Editing a minibinder against serine O-acetyltransferase

The target was serine O-acetyltransferase from Pseudomonadota, an enzyme of cysteine biosynthesis; the sequence used may be a single domain of it. The site consisted mostly of helical residues, along with two from a loop.

Target sequence: MISADKADWQRETPRFFWDPSRKLLSSIRGYQSSKNKQNLYTYFHSKLIVLRYRFWSIITGAEIPINGNLGGGLLIPHPNGIVIHPDAYIRVNCLIHQQVTIGVNRKSYKPSTIAGHVDIGAGAKIIGYINIGAHALIGANSVVINDVEAYAIVGGIPAKVIVHTNKNVSSKKFR

Starting binder, 71 residues: SSFAAELLRDLATYYGEKASPEIRLFAAIVQGADAKGVERLKKESPEQLEIFLEAARRFVEEFPDELEALQ

Predicted structure:
């Protein structure tokens, strides 16, 4: 139902005057759209946009980088304690709950790539050079240190596959 | 400038004189003020506006260096 390839920007559209999570994302989108212009007005305007971003970052308690690689349609309904490495790639229509960490490990210092329509449960830690496939579900409080297949539901410490939700994987479900 | 003045006028009308001009300007900036932002302020409950104005007031008090960008 939810696309892994086409951003649903309505998911990021602020619903209320006080909608901190969407206001934070809006500030990031505004900054990134403005930085390709080079004039005095753009310079002054970018300082105001950074102020907006700082305000909503403090209000939300999220550490989502202003220069992040974030696909559209991102949902962060409880942004508190989210920490995303600036070089991580997050594709379209993802859902990230509170206290999620997306980081690098000491070996590679290379970023994770999270495909479209991935749901990341509260408190999950995604650490290292990891590819998470589309439509995957990351269980709450899991520690993900290995690649996750598309449509997989994973959980635990370290995270292991629990089940696949892909209807074309019926023969593998028996094992 | 006329956009900022218009937003500040609407905030003053909706919330009265509870917020100083500096706080009203800050609120307009952080809301990403445009014509739709003004309409949303007029439609929001007084409770949500009060929460926002208190958060803005605290931010200005606790992080005055962040306001240098307005200079």
């Amino acid at each position: 139902m939810i696309s892994a390839d086409k951003a649903d920007w309505q998911r990021e559209t602020p619903r209320f005057f006080w909608d901190p999570s969407r206001k934070l994302l809006s500030s990031i989108r505004g900054y990134q759209s403005s930085k390709n212009k080079q004039n005095l007005y753009t310079y002054f305007h970018s300082k105001l946009i950074v102020l907006r971003y700082r305000f909503w970052s403090i209000i939300t308690g999220a550490e989502i980088p202003i220069n992040g690689n974030l696909g559209g349609g991102l949902l962060i309904p409880h942004p508190n304690g989210i920490v995303i490495h600036p070089d991580a790639y997050i594709r379209v229509n993802c859902l990230i709950h509170q206290q999620v960490t997306i980081g690098v490990n000491r070996k590679s210092y290379k970023p994770s790539t999270i495909a479209g329509h991935v749901d990341i449960g509260a408190g999950a830690k995604i650490i290292g050079y990891i590819n998470i496939g589309a439509h995957a579900l990351i269980g709450a409080n899991s520690v993900v240190i290995n690649d996750v297949e598309a449509y997989a539901i994973v959980g635990g410490i370290p995270a292991k596959v629990i089940v696949h939700t892909n209807k074309n994987v019926s023969s593998k479900k028996f094992r | 400038s006329s956009f900022a003045a218009e937003l500040l006028r609407d905030l003053a009308t909706y919330y009265g004189e509870k917020a100083s001009p500096e706080i009203r300007l800050f609120a307009a900036i952080v809301q990403g003020a445009d014509a739709k932002g003004v309409e949303r302020l007029k439609k929001e409950s007084p409770e949500q506006l009060e929460i926002f104005l208190e958060a803005a007031r605290r931010f200005v008090e606790e992080f005055p260096d962040e306001l240098e960008a307005l200079q």

All structures and binding changes here were predicted by computation, and none was observed in an experiment. Each round edited the best binder so far, called the reference. Residues belong to the binder unless marked as the target's.

1. Ile29Ser in helix 2 and Phe63Tyr in a loop were together predicted to weaken binding. Neither this variant nor the starting design could be placed reliably on the target, so contacts offered no explanation. The starting design remained the reference.

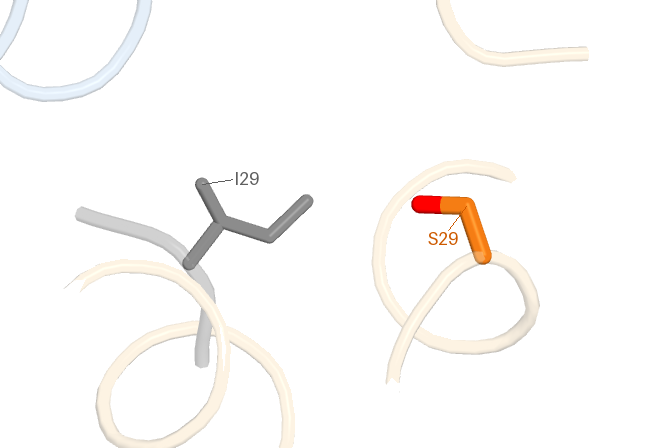
Ile29Ser, with the old binder laid onto the new pose, the old side chain gray and the new one orange; target residues, blue in close-ups, are too distant to appear. Dashes in these pictures mark polar contacts in a single prediction; the text follows the consensus of the predictions, so the two can differ.

2. Phe63His was expected to help and was carried forward. The binder now had a well-defined pose, with the loop histidine against target Ile58. A smaller, more polar ring may suit this spot better than phenylalanine.

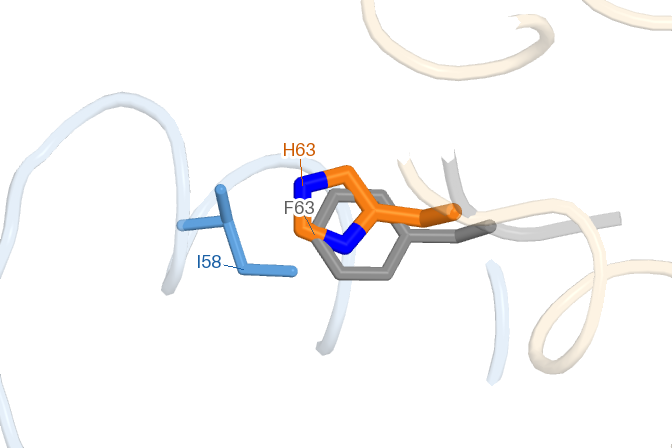
Phe63His beside target Ile58.

3. With Phe59Leu in helix 4, predicted binding was much weaker, and the edit was dropped. The phenylalanine had rested against target Leu51, Phe55 and Ile58, whereas the variant had no dependable pose. In this version of the binder, the large ring may have been needed to cover that hydrophobic patch.

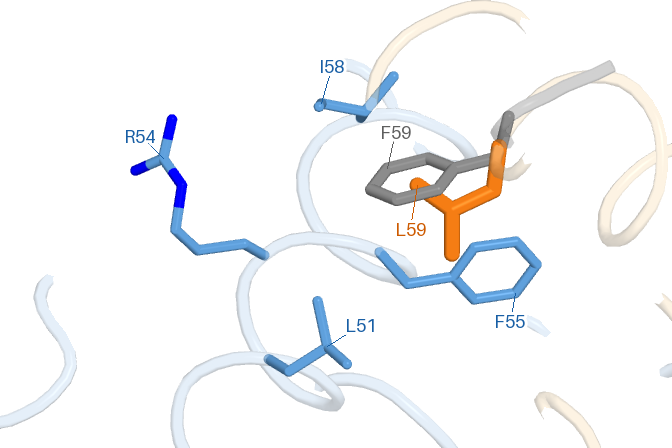
Phe59Leu laid onto the earlier pose, with target Leu51, Arg54, Phe55 and Ile58.

4. Ala33Pro, in a loop, was predicted to strengthen binding and joined the reference. Neither residue made steady contact with the target. Proline restricts the backbone, so it may have helped indirectly by stiffening the loop.

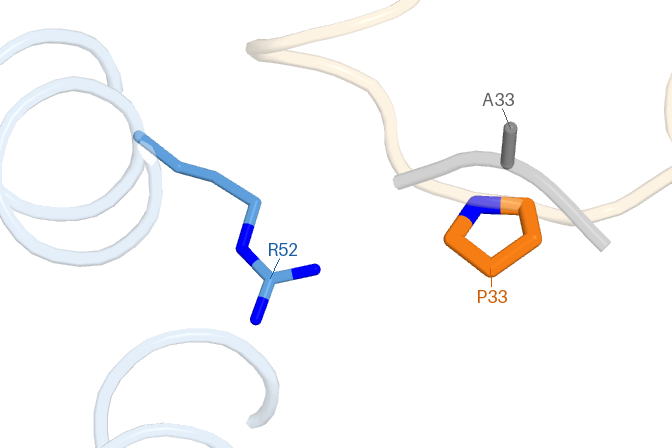
Ala33Pro with target Arg52.

5. The loop edit His63Trp was expected to hurt badly and was discarded. Histidine had lain against target Ile58, but with tryptophan the binder's placement became uncertain. As with the original phenylalanine, the ring may have been too large or too hydrophobic.

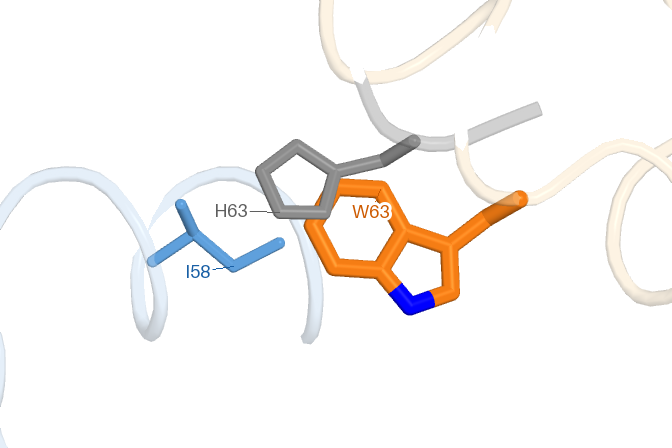
His63Trp near target Ile58.

6. Glu22Ser in helix 2, combined with Phe59Leu in helix 4, gave stronger predicted binding, and both were kept. Position 22 had no steady target contact before or after. Leu59 retained target Leu51, Phe55 and Ile58 and added target Arg54. Elsewhere, Gln31, Leu41 and Ile51 gained packing against target Trp56, Trp18 and Ile59, respectively. Gln48 lost its hydrogen bond to the backbone of target Trp18, Phe52 left target Phe17, and Ala55 left target Trp18. Since Phe59Leu had fared poorly in round 3, its effect probably depended on Ser22, Pro33 or both, and neither new edit could be credited alone.

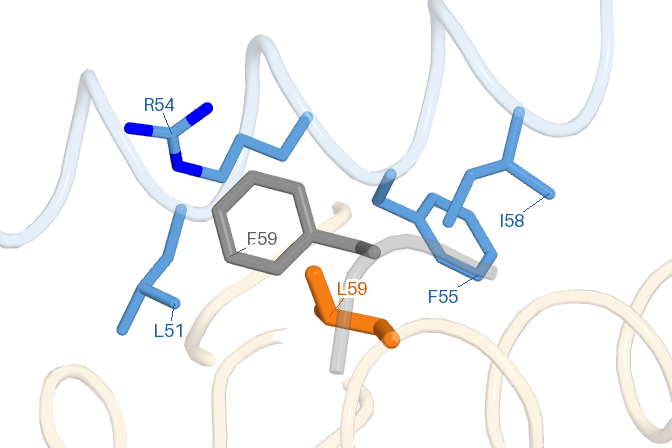
Phe59Leu with target Leu51, Arg54, Phe55 and Ile58, the old binder laid onto the new pose.

7. Val30Tyr in helix 2 and Phe52Tyr in helix 4 were together predicted to weaken binding greatly, and neither was kept. Val30 had packed against target Phe55 and made a backbone hydrogen bond to target Trp56, while Phe52 had met target Trp18 and Phe55. The variant could not be positioned reliably. Added bulk or buried hydroxyls may have disturbed this aromatic cluster, though either edit could have been responsible.

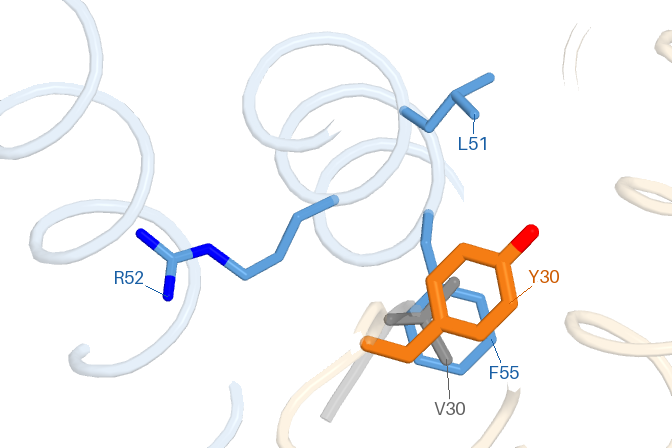
Val30Tyr with target Leu51, Arg52 and Phe55.

8. After Arg40Lys in helix 3, predicted binding was far weaker, so arginine stayed. It had only grazed target Phe17, yet the lysine variant lacked a clear pose despite keeping the charge. So slight a contact did not explain the loss.

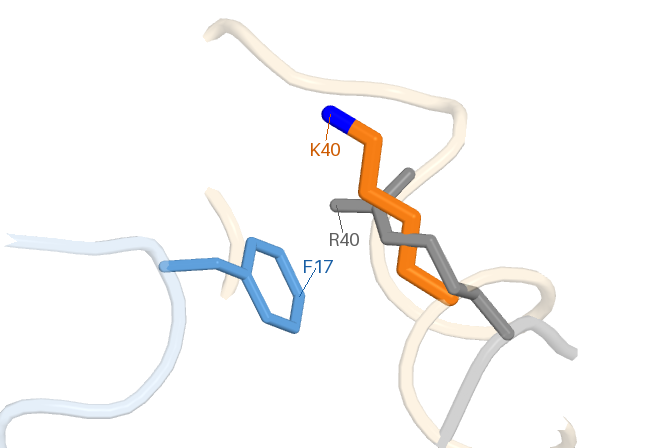
Arg40Lys laid onto the earlier pose, beside target Phe17.

9. Glu62Asp in helix 4 was expected to hurt considerably and was not adopted. Glutamate had brushed target Ile58, while the shorter aspartate made no steady contact, and Glu66 lost its packing against target Arg54. Aspartate is less favorable in helices and may have unsettled this stretch of the binder.

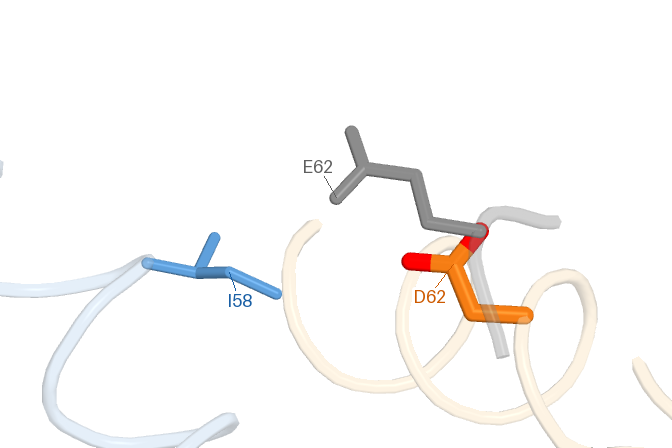
Glu62Asp near target Ile58.

10. Gln31Phe in helix 2 was predicted to strengthen binding, and the variant became the reference. Glutamine had touched target Phe17 and Trp56; phenylalanine kept both and reached target Trp18 too. A nonpolar ring probably fitted these three aromatics better than an amide. Meanwhile, Leu67 replaced Glu66 against target Leu51, and Ile51 lost contact with target Ile59.

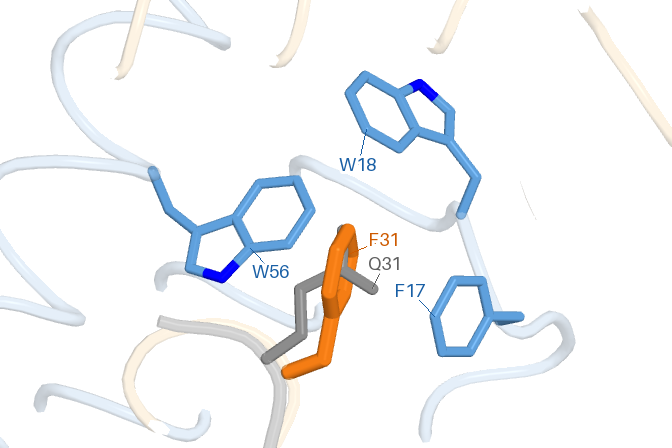
Gln31Phe among target Phe17, Trp18 and Trp56.

11. Leu67His in helix 5 made predicted binding much weaker and was dropped. Both side chains sat against target Leu51, so the contacts alone did not explain it. The polar ring was presumably a poorer partner for that hydrocarbon side chain.

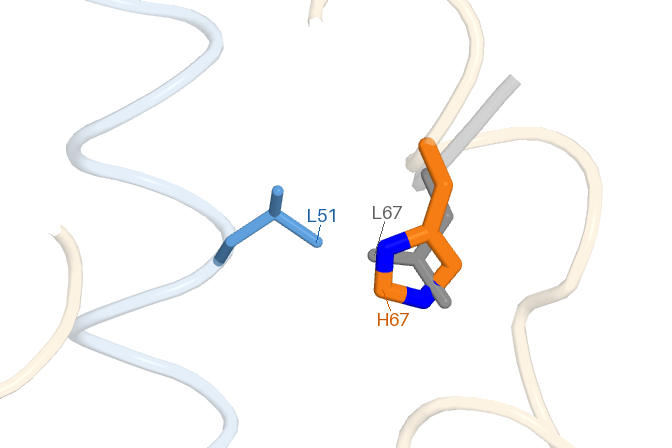
Leu67His beside target Leu51.

12. Phe52Lys in helix 4 was expected to hurt severely, and the reference stood. Phenylalanine had nestled against target Trp18 and Phe55, and no trustworthy pose emerged with lysine. The edit likely traded aromatic packing for the cost of burying a charge.

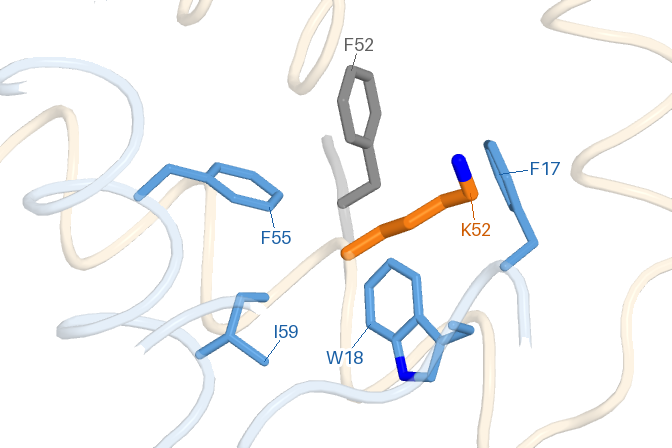
Phe52Lys laid onto the earlier pose, with target Phe17, Trp18, Phe55 and Ile59.

13. Gly32Tyr, in a loop, was predicted to weaken binding sharply and was discarded. Glycine had made only glancing contact with target Arg52, and the variant's placement was uncertain. The loop may need a backbone shape that favors glycine, or lack room for a ring.

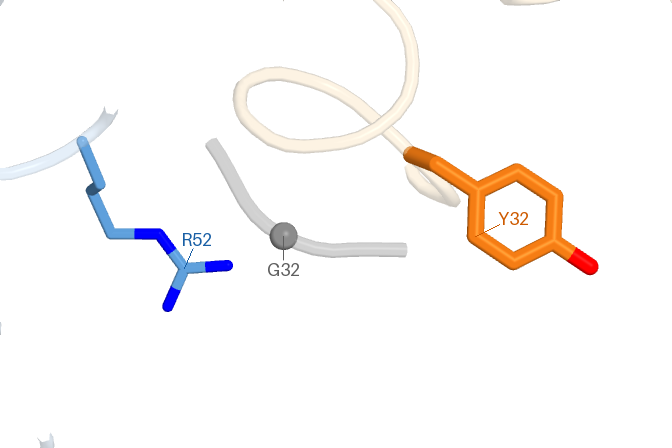
Gly32Tyr laid onto the earlier pose, near target Arg52.

14. Leu67Met in helix 5 left predicted binding about the same, and leucine was retained. Both residues packed against target Leu51. Set beside round 11, this suggested that nonpolar character mattered more here than exact shape.

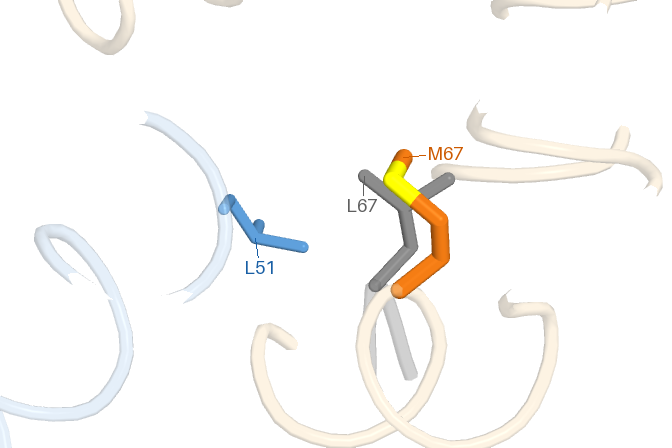
Leu67Met beside target Leu51.

15. Arg40His in helix 3 was expected to make little difference, so the reference was unchanged. Arginine by now rested against target Phe17, which histidine only skimmed. Both have flat groups that lysine lacks, which might explain the contrast with round 8, although that round used an earlier reference.

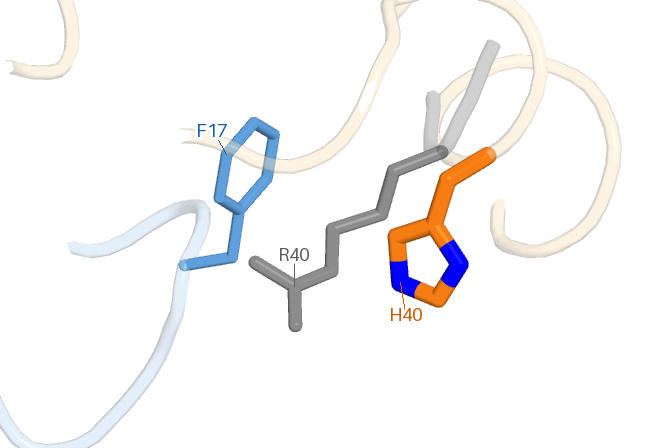
Arg40His near target Phe17.

16. With Phe31Tyr in helix 2, predicted binding was weaker, and phenylalanine stayed. Tyrosine gave up target Phe17, Trp18 and Trp56 for a faint contact with target Arg52. Arg40 left target Phe17 and approached the like-charged target Lys23, while Leu41 lost target Phe17 and Trp18. New packing of Val30 on target Trp56 and Glu44 on target Phe17 apparently did not compensate. The aromatic cluster may have had no room for the added hydroxyl.

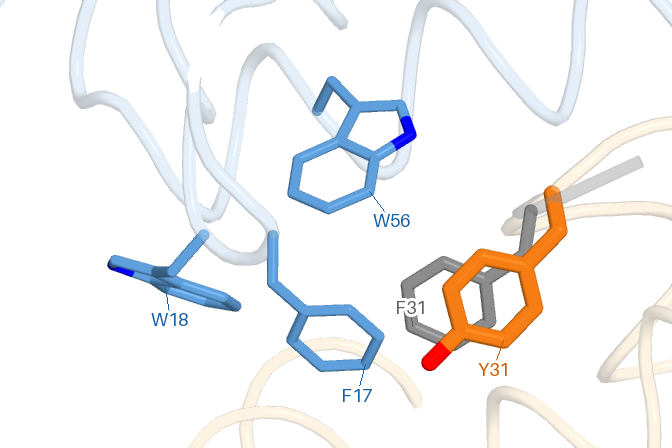
Phe31Tyr with target Phe17, Trp18 and Trp56.

17. The loop edit Asp34Asn left predicted binding essentially unchanged and was not carried forward. Aspartate had lain against target Phe17, while asparagine made no lasting contact. Neither that contact nor the charge appeared to matter much.

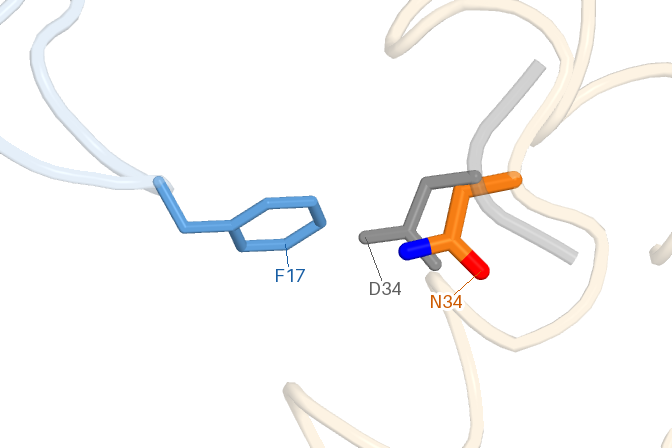
Asp34Asn near target Phe17.

The best design came from round 10 and carried Glu22Ser, Gln31Phe, Ala33Pro, Phe59Leu and Phe63His. Its predicted binding was far stronger than the starting design's, and its interface was modelled with confidence.

Final binder: SSFAAELLRDLATYYGEKASPSIRLFAAIVFGPDAKGVERLKKESPEQLEIFLEAARRLVEEHPDELEALQ

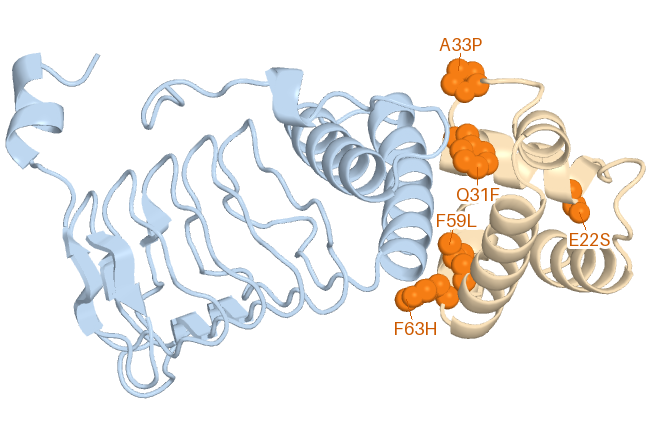
The final complex, with the target pale blue, the binder pale orange and the side chains that differ from the start as orange spheres.

Overall, the predictions favored a mainly nonpolar binding face. Phenylalanine suited position 31, against target Phe17, Trp18 and Trp56, and position 52, against target Trp18 and Phe55. Phe26, Val30, Ala55 and Leu59 also surrounded target Phe55, although leucine at 59 was favored only alongside other edits. Leucine or methionine at 67 covered target Leu51, and Leu70, never edited, reached target Phe44, Lys47, Leu48 and Leu51.

Polar contacts completed the modelled interface: backbone hydrogen bonds from Ile29 and Val30 to target Arg52 and Trp56, respectively, and a salt bridge from Glu66 to target Arg54, against which His63 also packed in the final pose. The predictions preferred glycine at 32, proline at 33, arginine or histidine at 40, glutamate at 62 and histidine at 63. They disfavored tyrosine at 31 or 32, paired tyrosines at 30 and 52, lysine at 40 or 52, a shorter acid at 62, larger rings at 63 and a polar ring at 67.